# Varying a minibinder against a GCN5 family acetyltransferase

The starting design is a 72-residue, four-helix minibinder set against a GCN5 family acetyltransferase from Actinomycetes.

Target: MRIRPGDGSDLDSIMALGDEAVAWMVSRGNTEQWGTLPWSANPARLERMRGILAEGDLWVAELDGEPVGVLIVSDKPDPHIPPAGEPEVYVRLLLTSRRHAGKKIGSQLLDKAVSVARERGVSLVRVDCYRGEDGELVGYYERNGYVKSETFMVKEWPGQVLTRRI

Starting binder: SNVERLLERLEEFIKTGIVDMIDIRYIFSKFKEYLGREELINAYFNKIYKSKGKKEELKYIKEFVKEVKKLL

A model of the two together, with the target as the first chain:
Amino acid sequence: MRIRPGDGSDLDSIMALGDEAVAWMVSRGNTEQWGTLPWSANPARLERMRGILAEGDLWVAELDGEPVGVLIVSDKPDPHIPPAGEPEVYVRLLLTSRRHAGKKIGSQLLDKAVSVARERGVSLVRVDCYRGEDGELVGYYERNGYVKSETFMVKEWPGQVLTRRI
Amino acid sequence: SNVERLLERLEEFIKTGIVDMIDIRYIFSKFKEYLGREELINAYFNKIYKSKGKKEELKYIKEFVKEVKKLL
Repeated sequence: MRIRPGDGSDLDSIMALGDEAVAWMVSRGNTEQWGTLPWSANPARLERMRGILAEGDLWVAELDGEPVGVLIVSDKPDPHIPPAGEPEVYVRLLLTSRRHAGKKIGSQLLDKAVSVARERGVSLVRVDCYRGEDGELVGYYERNGYVKSETFMVKEWPGQVLTRRI
Repeated sequence: SNVERLLERLEEFIKTGIVDMIDIRYIFSKFKEYLGREELINAYFNKIYKSKGKKEELKYIKEFVKEVKKLL
């Protein structure tokens, strides 16, 4: 597996991974996290993905030349999260292919986020995630060295912020 | 223009009928960046955010699009 820097030409790969993730969640009965609309057919999601790609740094995980995961980090969170009040690296997007589950693609991408923080002399890395599905994603980040901080709601969407001190 | 592009995205979103509030909050933050008019934008975001169901959310999104077009 190789992790490379990405750019705007990878937007289609980001949207394809999002489409795969929505389909997988729907197949498991989870329509509360990302609904049922494929990302490629969702104009608002496309606009947000284009925006965070322009605002941050993209890293692409590849297996045999195939994009199998993406990480976007930036110096600020999405608008629904207050800034930390200190320099930070914020994980704006972490997507991995369900076809390659168990290959620790996400953990390796999170290691890249820590490397970026170290290179910038920044001691705080934050992420937020969906808190539903019995806290499955929260547990994932905890196993990767993150600690729960505040919870939040965006209307009926339950969220959790997690932090890692570098 | 950036404002016209964001309006196109909202119009496409209206056609799908699916409202994801995280995406909408992001788009409205970009309207504030590109257009200013913070009071107008906050007022409509709050109406959308407090709406009871997708039909009411789409109603206010449509109204917002009309109001922004008057400024262009």

The binder's first helix lies along target Pro43, Ala44 and Glu47. Its second forms the center of the interface, reaching target Arg45, Arg48, Glu55 and the loop at Pro79 and His80. Farther along, the binder meets target Val154 and Lys155.

All structures and outcomes here come from computation, not experiment. Each variant is built on and compared with the baseline, the best design so far. Residues belong to the binder unless marked as the target's.

## Glutamine at 26

Glutamine in place of Tyr26 ranks far worse. The tyrosine rests against target Arg48, Gly51, Glu55 and Pro79 and hydrogen-bonds to that glutamate. The variant cannot be placed reliably, suggesting that an amide is no substitute for the broad ring.

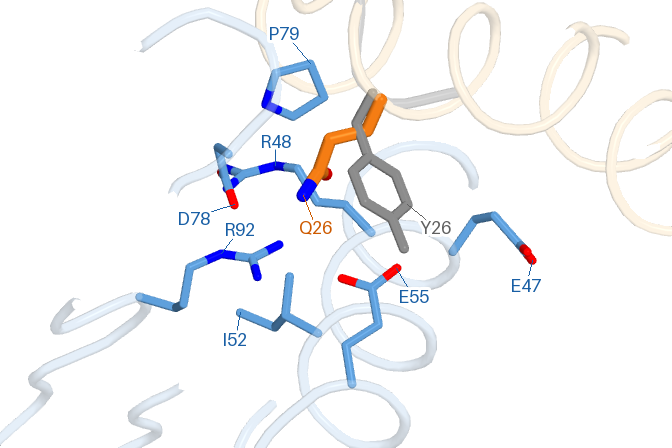
Glutamine (orange) in place of Tyr26 (gray), overlaid on the baseline pose, with target residues including Arg48, Glu55 and Pro79 in blue. In every panel, a dashed line is a polar contact in that particular model; the discussion ignores those that don't recur across predictions.

## Threonine at 30

Threonine in place of Lys30 is predicted to weaken binding greatly. The lysine forms a salt bridge with target Glu55, which short, neutral threonine cannot reproduce. That may be why no convincing complex emerges.

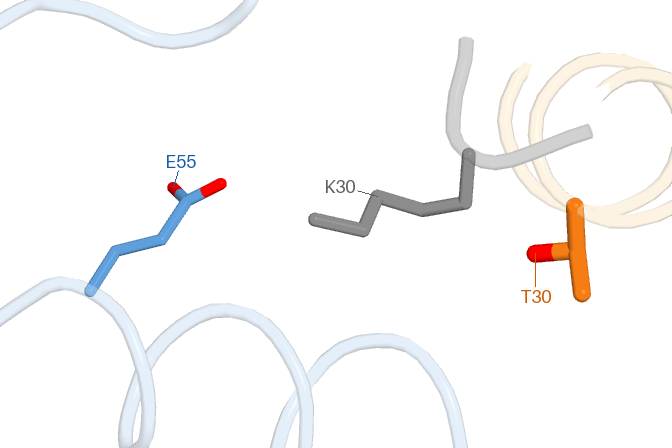
Threonine in place of Lys30, with target Glu55.

## Tyrosine at 9

Tyrosine in place of Arg9 is computed to be unfavorable. A salt bridge to target Glu47 becomes a hydrogen bond, and the ring adds contact with target Ala44. Meanwhile Leu6 leaves target Glu47 and Arg25 leaves target Pro79, so the bulk may disturb the wider fit.

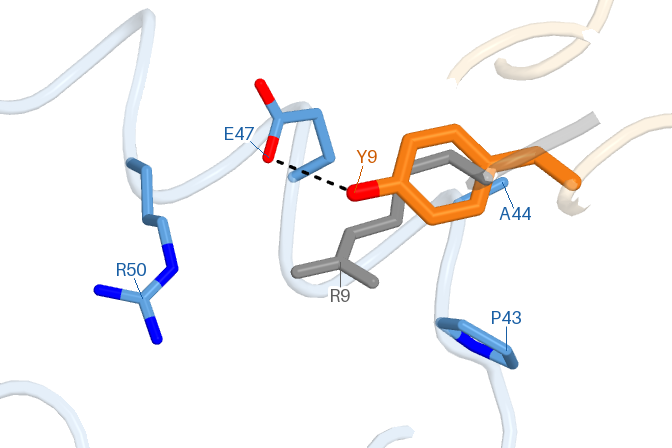
Tyrosine in place of Arg9, with target Pro43, Ala44, Glu47 and Arg50.

## Phenylalanine at 6, serine at 23

Phenylalanine in place of Leu6, with serine in place of Asp23, is far inferior by the score and has no dependable pose. In the baseline, Leu6 touches target Glu47, while Asp23 bridges target Arg45 and Arg48. Losing that charge is a plausible cause, but the changes are not separated.

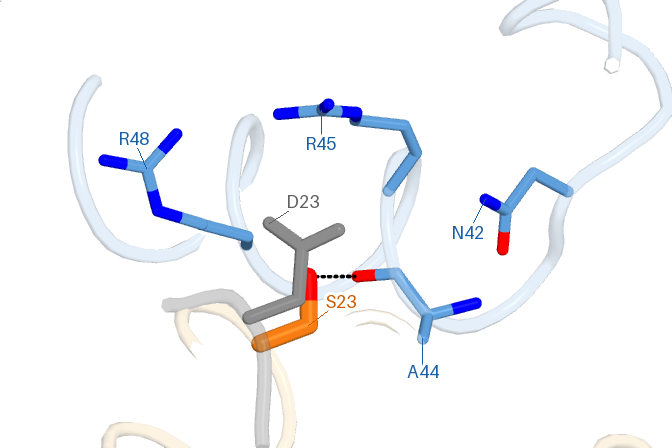
Serine in place of Asp23, with target Arg45 and Arg48.

## Lysine at 5

Lysine in place of Arg5 is predicted to be tolerated, leaving the baseline as it is. The arginine's salt bridge to target Glu47 disappears and lysine finds no lasting contact, so this pairing seems dispensable.

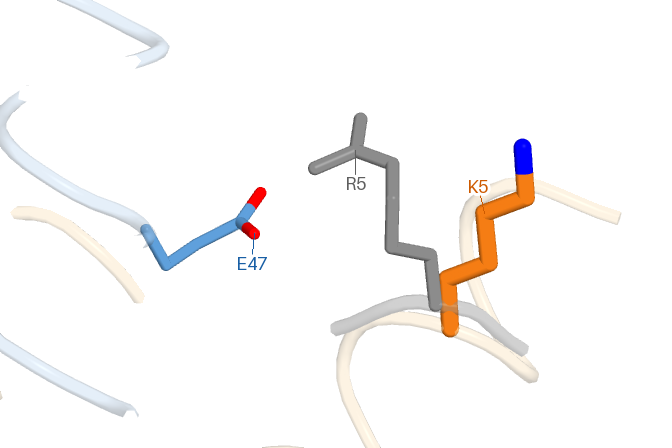
Lysine in place of Arg5, with target Glu47.

## Lysine at 5, aspartate at 49

Lysine in place of Arg5, plus aspartate in place of Tyr49, ranks about the same. Lys5 again has no stable partner. Tyr49 lies against target Val154 and Lys155 and hydrogen-bonds to the latter, which aspartate only grazes. A new backbone hydrogen bond from Ile48 to target Lys155 may compensate.

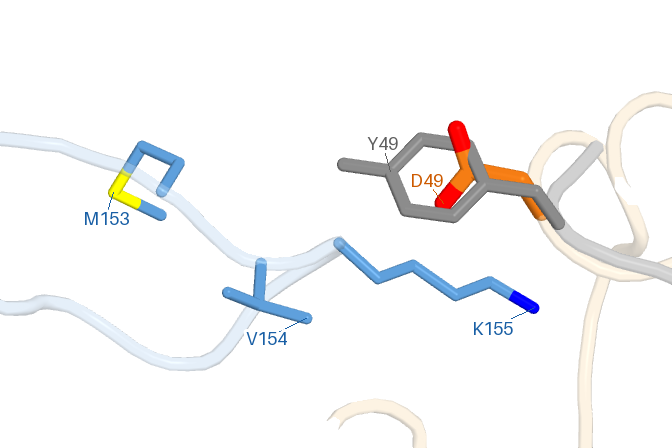
Aspartate in place of Tyr49, with target Met153, Val154 and Lys155.

## Leucine at 12, aspartate at 13

Leucine in place of Glu12 and aspartate in place of Phe13 are together predicted to be highly damaging. The original residues cover target Pro43 and Ala44 respectively, and the variant's placement is uncertain. Burying a charge against alanine could be costly, though either change may be responsible.

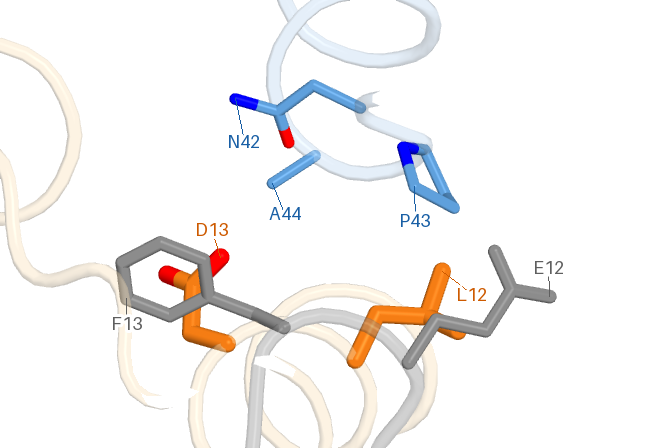
Leucine and aspartate in place of Glu12 and Phe13, with target Pro43 and Ala44.

## Glutamate at 27

Glutamate in place of Ile27 ranks much worse, with no credible docking. Isoleucine nestles against target Ala44 and Glu47. An acid here probably sacrifices nonpolar packing and repels the target's glutamate.

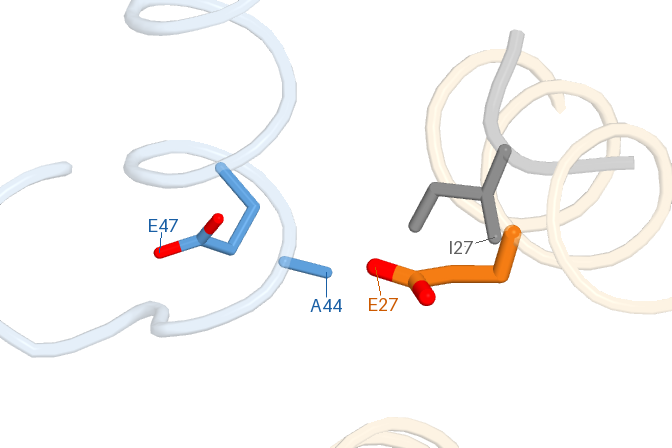
Glutamate in place of Ile27, with target Ala44 and Glu47.

## Glycine at 5

Glycine in place of Arg5 is computed to be neutral. The bridge to target Glu47 goes, as does Arg9's contact with target Pro43, further evidence that this side chain contributes little.

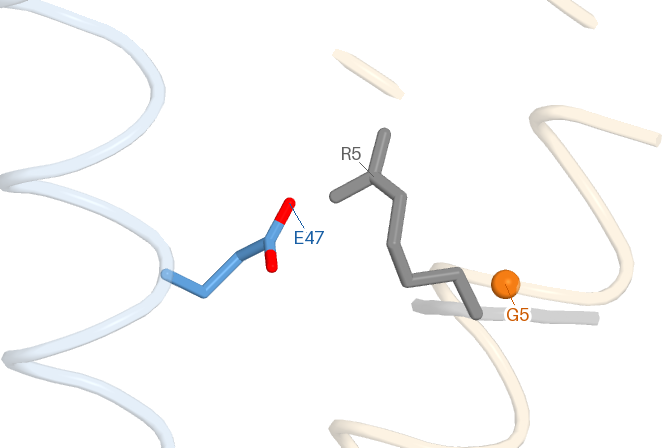
Glycine in place of Arg5, with target Glu47.

## Glycine at 51

Glycine in place of Ser51 is predicted to strengthen binding and joins the baseline. Both residues hydrogen-bond to target Lys155 through their backbone, so contacts do not explain the gain. Glycine may let this loop turn with less strain.

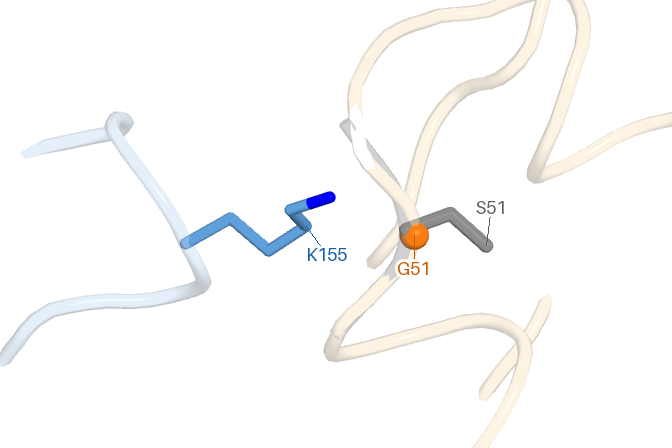
Glycine in place of Ser51, with target Lys155.

## Aspartate at 5, asparagine at 23

Aspartate in place of Arg5, with asparagine in place of Asp23, is computed to be very unfavorable and leaves the pose unresolved. Asparagine keeps aspartate's shape but lacks the charge that pairs with target Arg45 and Arg48. Asp5 could also repel target Glu47, so the cause remains open.

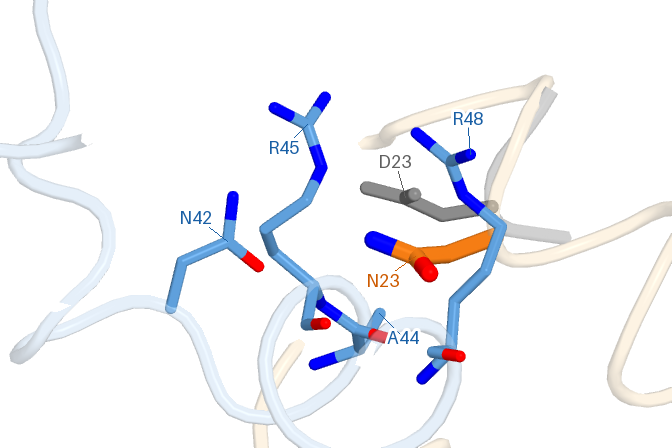
Asparagine in place of Asp23, overlaid on the baseline pose, with target Arg45 and Arg48.

## Valine at 16 and 48

Valine in place of both Thr16 and Ile48 ranks better, and the pair is carried forward. Thr16 touches target Leu37 and Pro43, whereas valine keeps only the proline. Residue 48 just brushes target Lys155 either way. Trading a hydroxyl for a methyl may suit the nonpolar proline, but neither change can be credited alone.

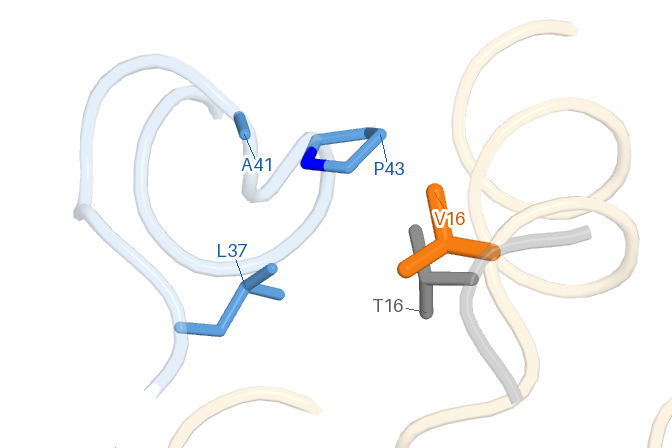
Valine in place of Thr16, with target Leu37, Ala41 and Pro43.

## Tyrosine at 16

Tyrosine in place of Val16 is inferior by the score. Both meet target Pro43, so the contacts offer no explanation, though a compact side chain may fit more easily.

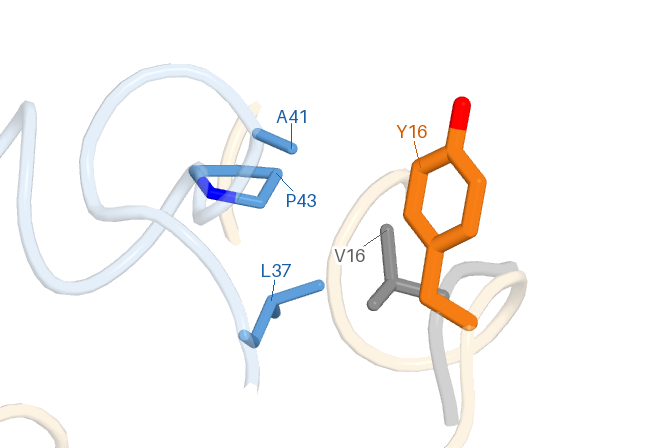
Tyrosine in place of Val16, with target Leu37, Ala41 and Pro43.

## Asparagine at 25

Asparagine in place of Arg25 ranks about level and is not kept. Arginine leans on target Pro79 and His80, which the shorter asparagine scarcely reaches. That packing appears optional.

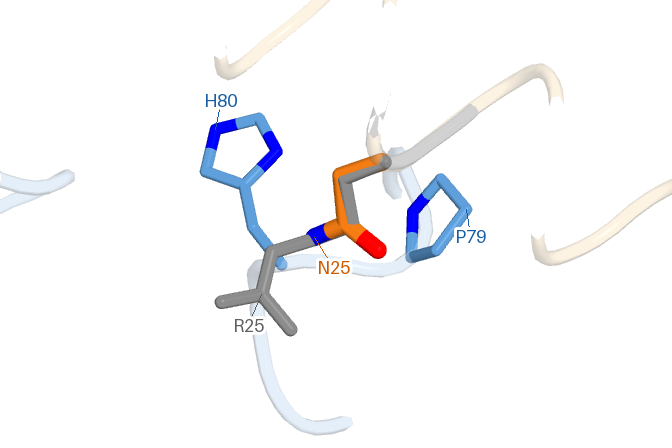
Asparagine in place of Arg25, with target Pro79 and His80.

## Isoleucine at 12

Isoleucine in place of Glu12 is predicted to weaken binding sharply. Like glutamate, it touches target Pro43, but Val16 now loses its contact with that proline. Branching may crowd the site, although this small difference hardly explains so large a drop.

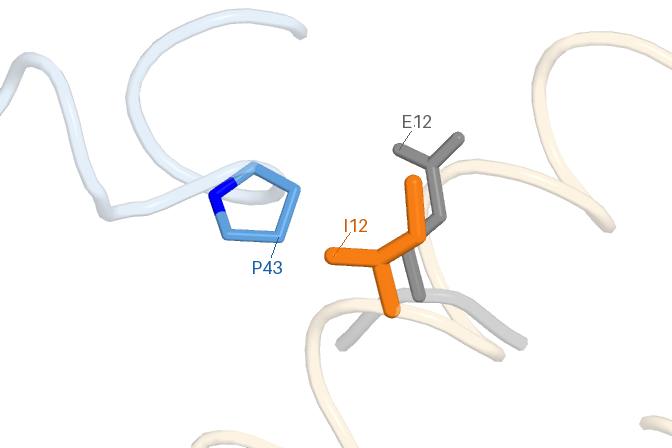
Isoleucine in place of Glu12, with target Pro43.

## Lysine at 9

Lysine in place of Arg9 is predicted to be tolerated, without displacing the baseline. It gives up the packing and salt bridge with target Glu47 and sits near the like-charged target Arg50. Tyrosine's earlier penalty therefore probably reflects something besides the lost bridge.

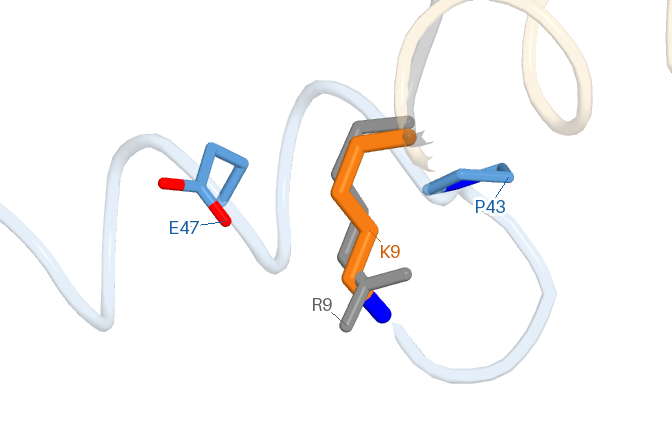
Lysine in place of Arg9, with target Pro43 and Glu47.

## Tyrosine at 23, aspartate at 25

Tyrosine in place of Asp23, combined with aspartate in place of Arg25, ranks far worse and yields no trustworthy arrangement. It removes the acid facing target Arg45 and Arg48 and the long side chain against target Pro79 and His80. Since position 25 accepts asparagine, suspicion falls on 23, though Asp25 is untested alone.

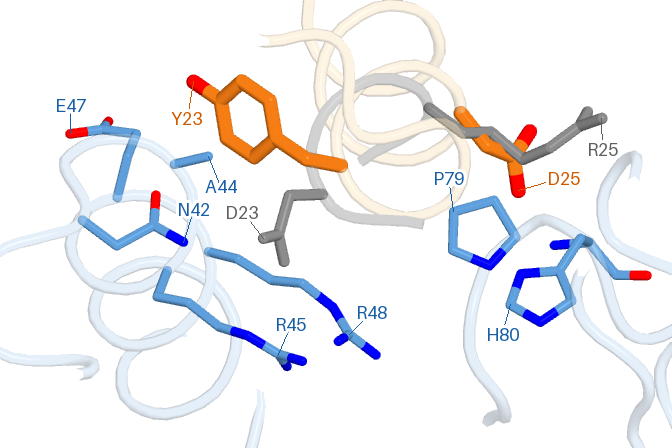
Tyrosine and aspartate in place of Asp23 and Arg25, with target Arg45, Arg48, Pro79 and His80.

## Asparagine at 12, leucine at 30

Asparagine in place of Glu12, alongside leucine in place of Lys30, is predicted to be severely damaging, with no clear binding mode. Glu12 normally contacts target Pro43, and leucine cannot replace the salt bridge to target Glu55. Both positions are sensitive to single changes, so both may contribute.

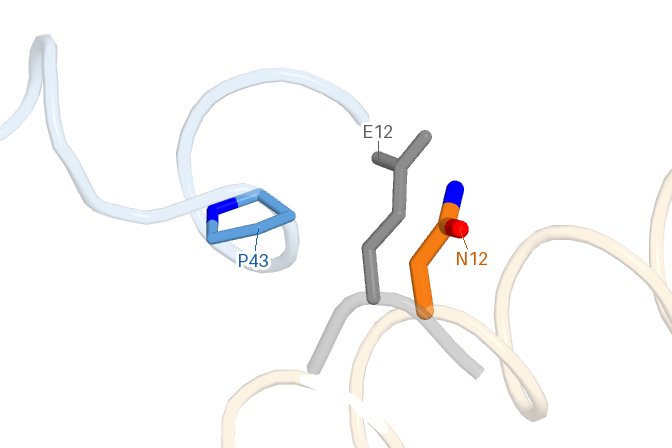
Asparagine in place of Glu12, with target Pro43.

## Valine at 13

Valine in place of Phe13 is computed to be favorable and enters the baseline. Phenylalanine touches target Ala44, while valine meets target Pro43 as well. A smaller nonpolar group may sit more snugly against this end of the target's helix.

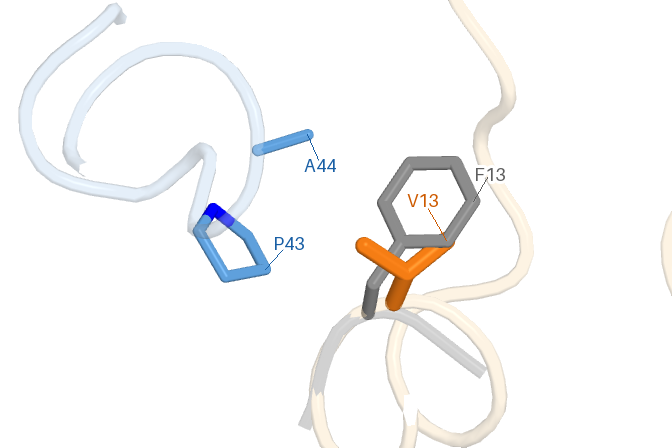
Valine in place of Phe13, with target Pro43 and Ala44.

## The resulting design and what the target wants

The best design carries Val13, Val16, Val48 and Gly51. It ranks far better than the start, and its interface is predicted with confidence.

Final binder: SNVERLLERLEEVIKVGIVDMIDIRYIFSKFKEYLGREELINAYFNKVYKGKGKKEELKYIKEFVKEVKKLL

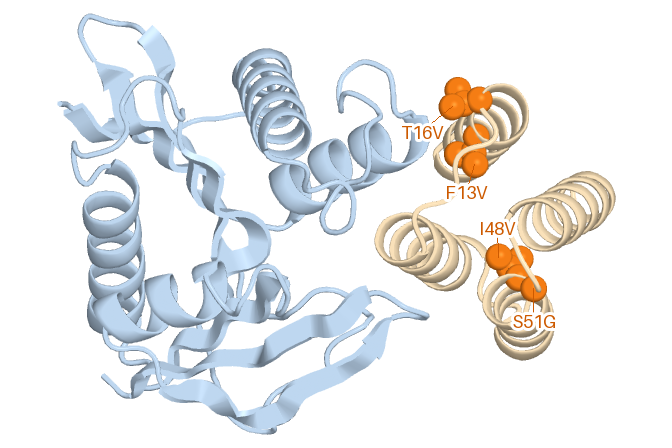
The final complex, with the target pale blue, the binder pale orange and the changed side chains as orange spheres.

The predictions favor a second helix that matches the target's charges and covers its nonpolar surfaces. That means an aromatic Tyr26 against target Arg48, Gly51 and Pro79, a hydrophobic Ile27 over target Ala44, and a positive Lys30 beside target Glu55. A negative Asp23 facing target Arg45 and Arg48 also looks important, though it is never changed alone.

Around target Pro43 and Ala44, the predictions favor glutamate at 12 and compact valine at 13 and probably 16. Glycine suits loop position 51, near target Lys155. Positions 5, 25 and 49 offer more freedom, and 9 accepts either arginine or lysine. The computed ranking argues against tyrosine at 9 or 16, isoleucine at 12, an acid at 27, and giving up the ring at 26 or the charges at 23 and 30.